# Nanobody design against an Alcaligenaceae PEGA domain

The target is a PEGA domain-containing protein from Alcaligenaceae, possibly just one domain of it.

Target sequence: MAVRVAVRPWGEVLINGRSRGVSPPLREISLAPGRYQVTVRNASAGDHSMTLTVAPDRPAVISHEFK

Starting nanobody (VHH): QVQLQESGGGLVQAGGSLRLSCVASGRTSGLDIDVWFRQAPGKERKFVAAIVFGALVYAESVKGRFTISRDNAKNTVHLQMNSLKPEDTAVYYCHSYDLERRESYWGKGTQVTVSS

Backbone model:
């Protein structure tokens, strides 16, 4: 399942503790249906964490704006 | 070790322009995340503009007026500031982040003062 990614100004995206890259330019992560612990990490602003549920036929988004 | 040095700040009338530069020296490989911040007196430091693996990002308050760019040959990041307003008055800091080494580098800042 494609999960859209949008972090401003930038953030490293970790899924269950494993880095998937930096948004931008990371725009999309492929995840199987299930529940995930997501952290977005910015060097100056710190971490923001959320639980993401990925389901069939339901677009999911990882989105966050750091100040 | 990486050292960052800002230049180009100063006093300018509202509506004017300034061009800031941030020169990186030392071990400069792996600096793919470059950010300008600013801090007004008594306020928190705020994001202004960034280059992130080539993508350009701007704070809404400066979009359309400021342009961030990079000269890779000179290891220099620029901030072109046009249509300046008194609320742009701040110390401007450059920041570079080495993702692989998890290391942040900061310049000492350059003062920008916009008079009305």
């Amino acid at each position: 399942m494609a999960v859209r990614v949008a972090v401003r100004p930038w953030g490293e995206v970790l899924i269950n503790g494993r880095s998937r890259g930096v948004s931008p330019p990371l725009r999309e992560i492929s995840l199987a249906p299930g529940r995930y612990q997501v952290t977005v990490r910015n060097a100056s602003a710190g971490d923001h964490s959320m639980t993401l549920t990925v389901a069939p036929d339901r677009p999911a988004v990882i989105s966050h704006e750091f100040k | 070790q990486v050292q960052l040095q800002e230049s180009g700040g100063g006093l300018v009338q509202a509506g004017g322009s300034l061009r800031l530069s941030c020169v990186a020296s030392g071990r400069t490989s792996g600096l793919d995340i470059d950010v300008w911040f600013r801090q007004a007196p008594g306020k928190e430091r705020k994001f202004v503009a960034a280059i992130v693996f080539g993508a350009l990002v701007y704070a809404e308050s400066v979009k359309g007026r400021f342009t961030i760019s990079r000269d890779n040959a000179k290891n220099t990041v620029h901030l072109q500031m046009n249509s300046l307003k008194p609320e742009d008055t701040a110390v401007y800091y450059c920041h570079s982040y080495d993702l692989e080494r998890r290391e942040s580098y900061w310049g000492k800042g350059t003062q920008v003062t916009v008079s009305s």

The site combines target loop residues, including Pro9, Trp10, Pro24, Pro25, Ala43 and Ser44, with strand residues such as Arg8, Glu12 and Val22. Numbering is sequential along each chain, with no antibody scheme applied.

All structures and binding effects here are computed, not measured. Each mutant changes the nanobody and is compared with the reference, the best design so far, beginning with the starting sequence.

## Ile33→Met and Leu99→Tyr

Together, Ile33→Met and Leu99→Tyr are expected to weaken binding greatly. In the reference, Ile33 in CDR1 lies against target Trp10, and Leu99 in CDR3 against target Val22. The mutant has no reliable bound structure. A longer chain or an added hydroxyl may fit these nonpolar contacts poorly, but the effects cannot be separated.

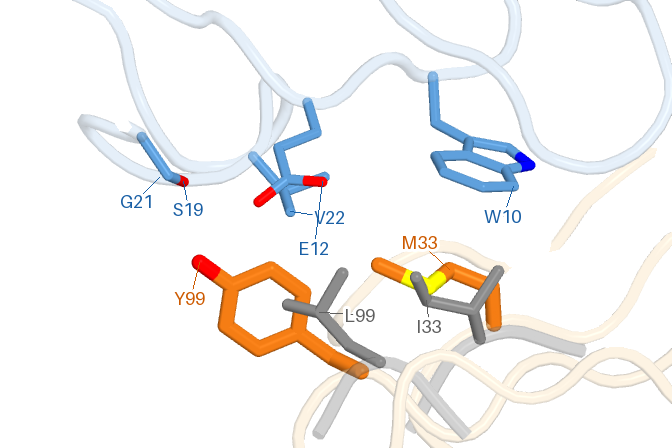
Ile33→Met and Leu99→Tyr near target Trp10, Glu12 and Val22, with old side chains gray, new ones orange and target residues blue. Here and below, any dashes link polar atoms that lie close in one sampled model; the text follows the consensus of the predictions, so the two can differ.

## Tyr58→Ala and Tyr97→Phe

With Tyr58→Ala and Tyr97→Phe, predicted binding is severely compromised. Tyr58 in CDR2 makes a backbone hydrogen bond to target Arg8, while Tyr97 in CDR3 rests on target Trp10 and Ala43. Alanine keeps the backbone and phenylalanine keeps the ring, so these contacts do not explain why the mutant cannot be placed confidently.

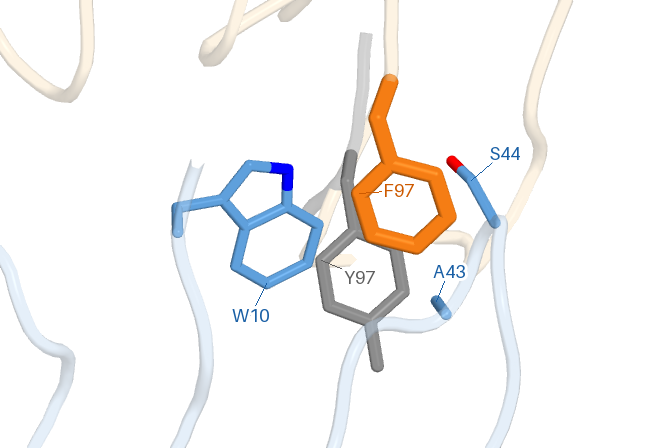
Tyr97→Phe beside target Trp10, Ala43 and Ser44.

## Ala59→Arg

The Ala59→Arg mutant gains predicted strength over the reference and replaces it. Alanine at this CDR2 position has no steady contact, whereas arginine grazes target Arg8 and Lys67, and nanobody Val57 now packs against Arg8. Both target residues are positive, so added reach or better local packing seems likelier than attraction to them.

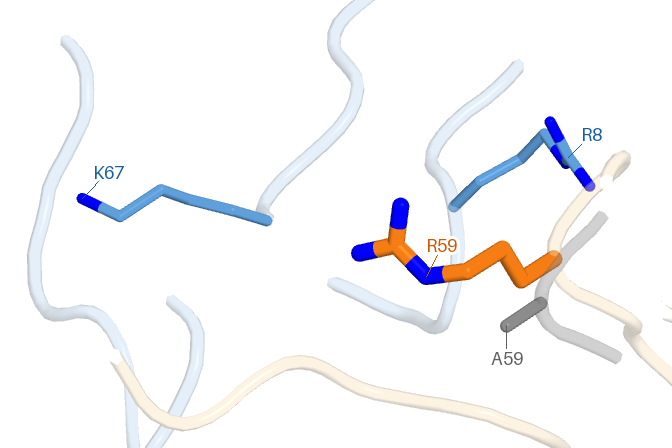
Ala59→Arg with target Arg8 and Lys67.

## Ile33→Trp

With Ile33→Trp in place, modelled binding is far weaker than for the reference, and no dependable pose emerges. Isoleucine offers target Trp10 a compact nonpolar surface. The much larger indole probably lacks room there.

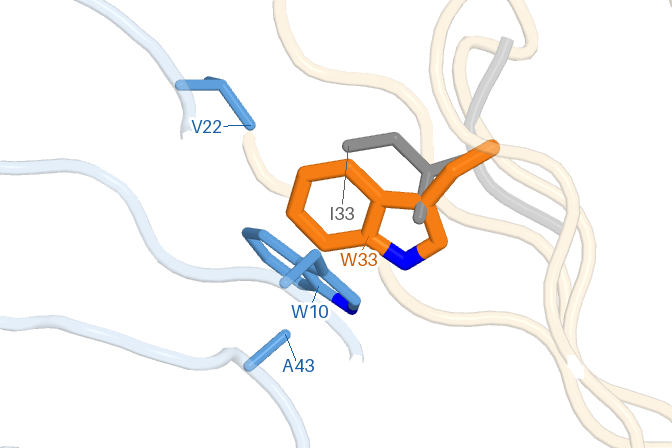
Ile33→Trp laid onto the reference pose, near target Trp10, Val22 and Ala43.

## Tyr97→Met and Arg102→Ser

Tyr97→Met with Arg102→Ser appears to hurt predicted binding badly. The pair removes the ring that meets target Trp10 and Ala43, along with the CDR3 salt bridge from Arg102 to target Glu12. Either loss could contribute, and the mutant's position on the target is uncertain.

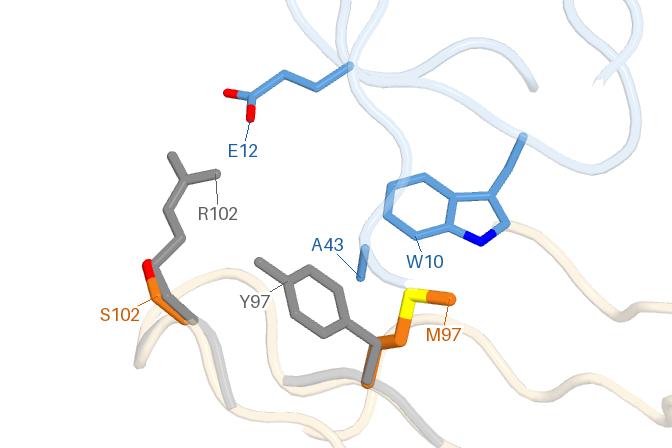
Tyr97→Met and Arg102→Ser laid onto the reference pose, with target Trp10, Glu12 and Ala43.

## Val57→Ile and His95→Phe

Combining Val57→Ile and His95→Phe is expected to weaken binding. Val57 in CDR2 contacts target Arg8, Pro9 and Pro24, but isoleucine retains only the prolines. In CDR3, His95 just brushes target Ala43, while phenylalanine settles against target Ser44. That new contact may not make up for the lost packing on Arg8.

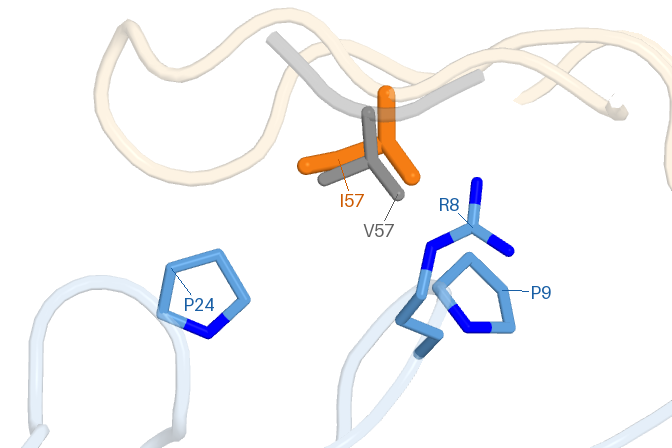
Val57→Ile with target Arg8, Pro9 and Pro24.

## Leu99→Phe and Ser104→Gln

Making Leu99→Phe and Ser104→Gln in CDR3 improves predicted binding, and both enter the reference. Phenylalanine keeps leucine's contact with target Val22, and its broader face also covers target Glu12. Where serine hardly reaches target Ala43, the longer glutamine packs against it and hydrogen-bonds to its backbone. Framework Phe47 also picks up target Arg8 and Glu65. Either change could be responsible.

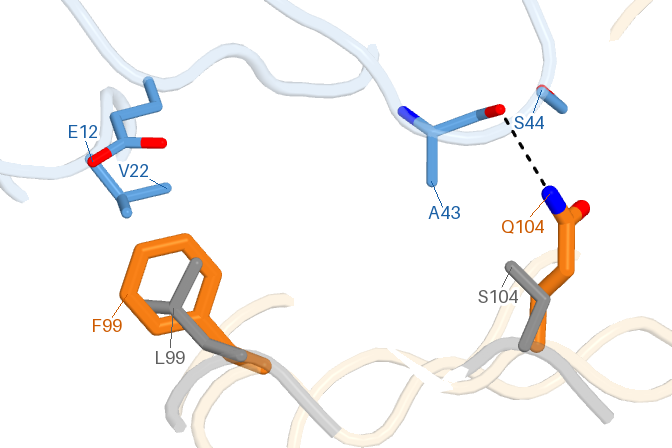
Leu99→Phe and Ser104→Gln with target Glu12, Val22, Ala43 and Ser44.

## Ala50→Met and Val52→Phe

The mutant carrying Ala50→Met and Val52→Phe loses a great deal of predicted strength. In the reference's CDR2, Ala50 lightly touches target Pro9, and Val52 sits against target Trp10 and Pro24. Both replacements are much larger, so crowding is plausible, though there is no trustworthy pose to confirm it.

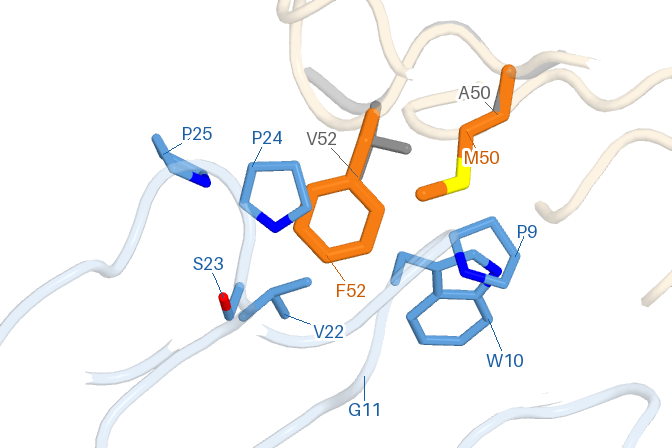
Ala50→Met and Val52→Phe laid onto the reference pose, near target Pro9, Trp10 and Pro24.

## Ala55→Val and Tyr58→His

With Ala55→Val and Tyr58→His in CDR2, computed binding is stronger, and this mutant becomes the reference. Valine keeps alanine's contact with target Pro24 while offering more nonpolar surface. Histidine preserves the backbone hydrogen bond to target Arg8. Elsewhere, nanobody Phe47 gains target Phe66, and Val57 loses Arg8. The contacts do not show which change matters more.

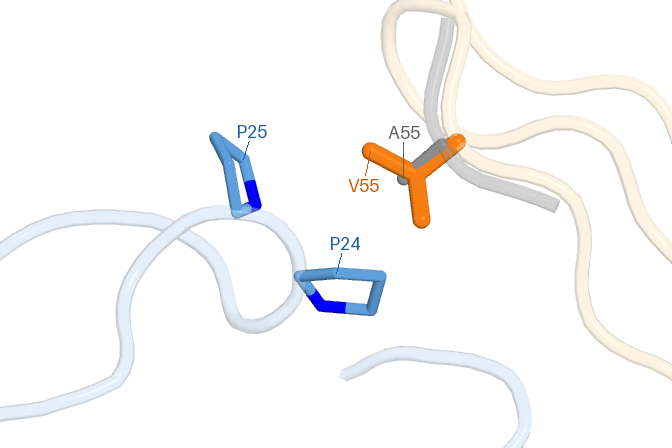
Ala55→Val beside target Pro24 and Pro25.

## Val52→Ile and Phe99→Leu

Val52→Ile with Phe99→Leu seems very damaging to predicted binding, leaving no well-defined complex. The residues replaced pack against target Trp10 and Pro24 (Val52) and target Glu12 and Val22 (Phe99). Earlier references accommodate Leu99, so suspicion falls on the extra carbon at 52, although that change is not tested alone.

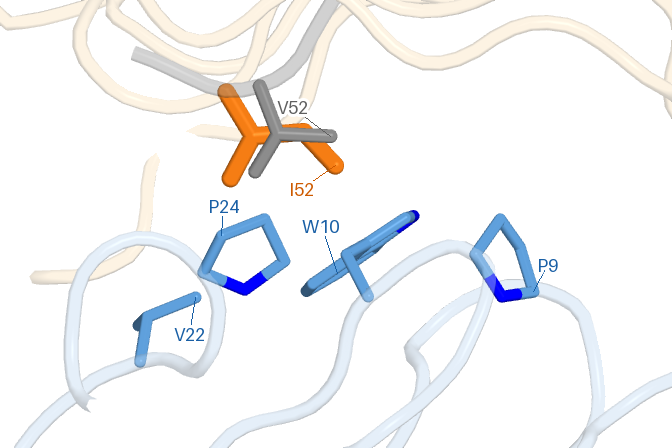
Val52→Ile among target Pro9, Trp10, Val22 and Pro24.

## Glu100→Arg

Glu100→Arg is expected to leave binding about the same, and it is not kept. Neither side chain at this CDR3 position contacts the target steadily, which probably explains why reversing the charge matters little. Nanobody Val57 regains target Arg8 without a clear benefit.

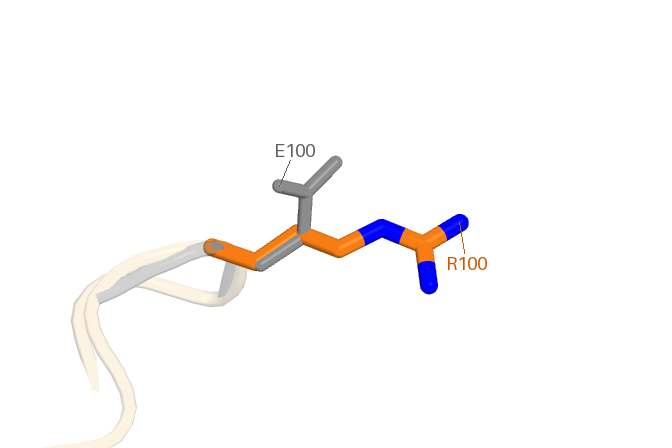
Glu100→Arg, with no target residue close enough to draw.

## Tyr97→Pro and Phe99→Gln

With Tyr97→Pro and Phe99→Gln, predicted binding is heavily compromised. The nanobody shifts on the target. Proline retains target Trp10 but loses Ala43. Glutamine leaves target Glu12 and Val22 to pack on Trp10 and hydrogen-bond to the backbone of target Arg41 and Ala43.

Nanobody His95 gains a hydrogen bond to target Ser44, but Arg102 approaches the like-charged target Arg41. Framework Glu44 loses its salt bridge to target Lys67, and Phe47 loses target Arg8. The new hydrogen bonds apparently cannot repay the loss of two aromatic rings and these contacts.

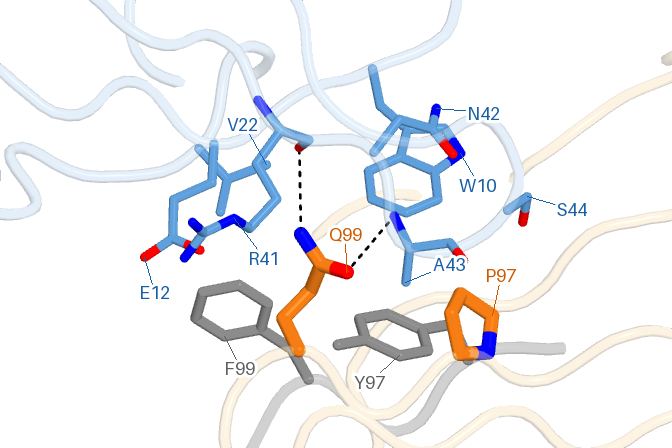
Tyr97→Pro and Phe99→Gln with target Trp10, Glu12, Val22, Arg41 and Ala43.

## Arg59→Leu and Tyr97→Gly

The Arg59→Leu and Tyr97→Gly mutant falls far below the reference in predicted strength and has no convincing pose. Leucine removes a charged side chain that skims target Arg8, Glu65, Phe66 and Lys67. Glycine leaves no side chain for target Trp10 and Ala43, and may loosen CDR3. Their separate costs are unknown.

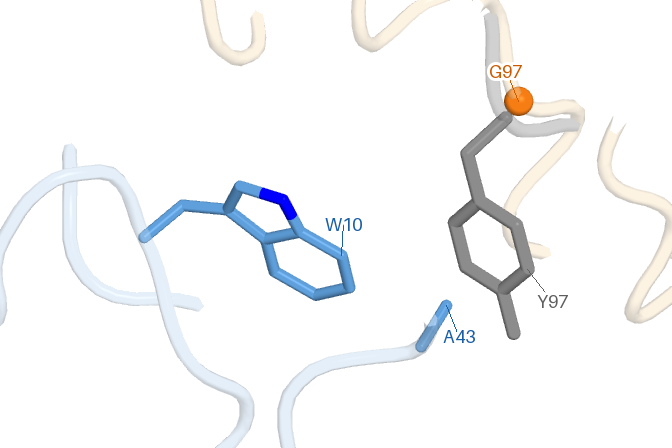
Tyr97→Gly laid onto the reference pose, with target Trp10 and Ala43.

## Arg102→Tyr

With Arg102→Tyr in place, modelled binding is weaker than for the reference. The salt bridge to target Glu12 disappears, and the uncharged tyrosine finds no lasting contact. This single change suggests that the charge pair contributes to binding.

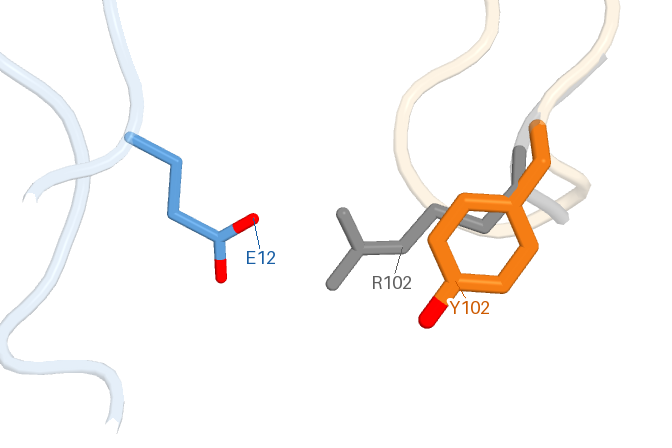
Arg102→Tyr near target Glu12.

## Asp34→Asn

Asp34→Asn appears to help predicted binding and joins the reference. Neither residue at this CDR1 position has a steady target contact, yet nanobody Val55 gains target Pro25 and Val57 regains target Arg8. Removing the negative charge may act indirectly, but the contacts do not establish how.

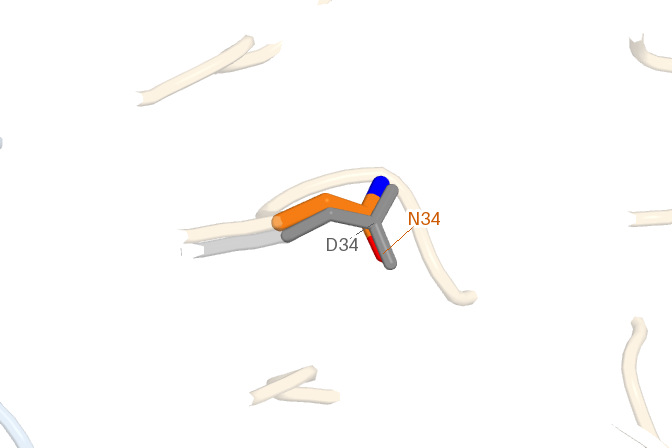
Asp34→Asn, with no target residue within drawing range.

## Val35→Gly

Val35→Gly is expected to weaken binding greatly. Valine in CDR1 only grazes target Trp10, and glycine loses even that. Framework Phe37 gains target Ser44, but Glu44 stops packing on target Lys67, and Phe47 loses target Arg8 and Glu65. Such distant effects suggest that valine supports the shape of the binding surface.

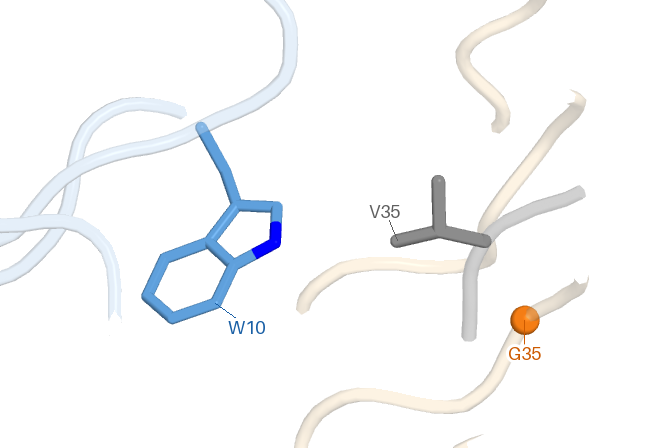
Val35→Gly beside target Trp10.

## The final design

The best design carries Asp34→Asn, Ala55→Val, Tyr58→His, Ala59→Arg, Leu99→Phe and Ser104→Gln. It is predicted to bind far better than the starting nanobody, with a confidently modelled interface.

Final sequence: QVQLQESGGGLVQAGGSLRLSCVASGRTSGLDINVWFRQAPGKERKFVAAIVFGVLVHRESVKGRFTISRDNAKNTVHLQMNSLKPEDTAVYYCHSYDFERREQYWGKGTQVTVSS

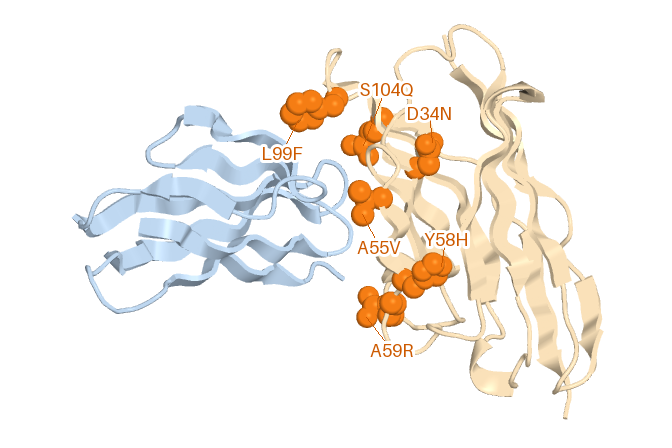
The final complex, with the target pale blue, the nanobody pale orange and side chains that differ from the start as orange spheres.

## What this target wants

The predictions favor close-fitting nonpolar side chains around target Trp10: compact Ile33 and Val52, aromatic Tyr97 and a supporting Val35. Every mutant that replaces Tyr97 fares much worse, though each includes a second change. Nanobody Phe53, Val55 and Val57 cover the target's Val22, Pro24 and Pro25 patch, and the ring of Phe99 spans target Val22 and Glu12.

Polar contacts in the favored design pair nanobody Arg102 with target Glu12, Arg59 with target Glu65, and Glu44 with target Lys67. Gln104 reaches the backbone of target Ala43, and the backbone of His58 bonds to target Arg8. The framework also takes part: Phe47 lies across target Arg8, Pro9 and Glu65 to Lys67, and Trp106 meets target Ser44. Away from direct contact, neutral asparagine is preferred to aspartate at nanobody position 34.

The predictions argue against a bulky ring at 33, glycine at 35 and losing the positive charge at 102. On the less direct evidence of paired changes, they also discourage enlarging Val52 or replacing Tyr97.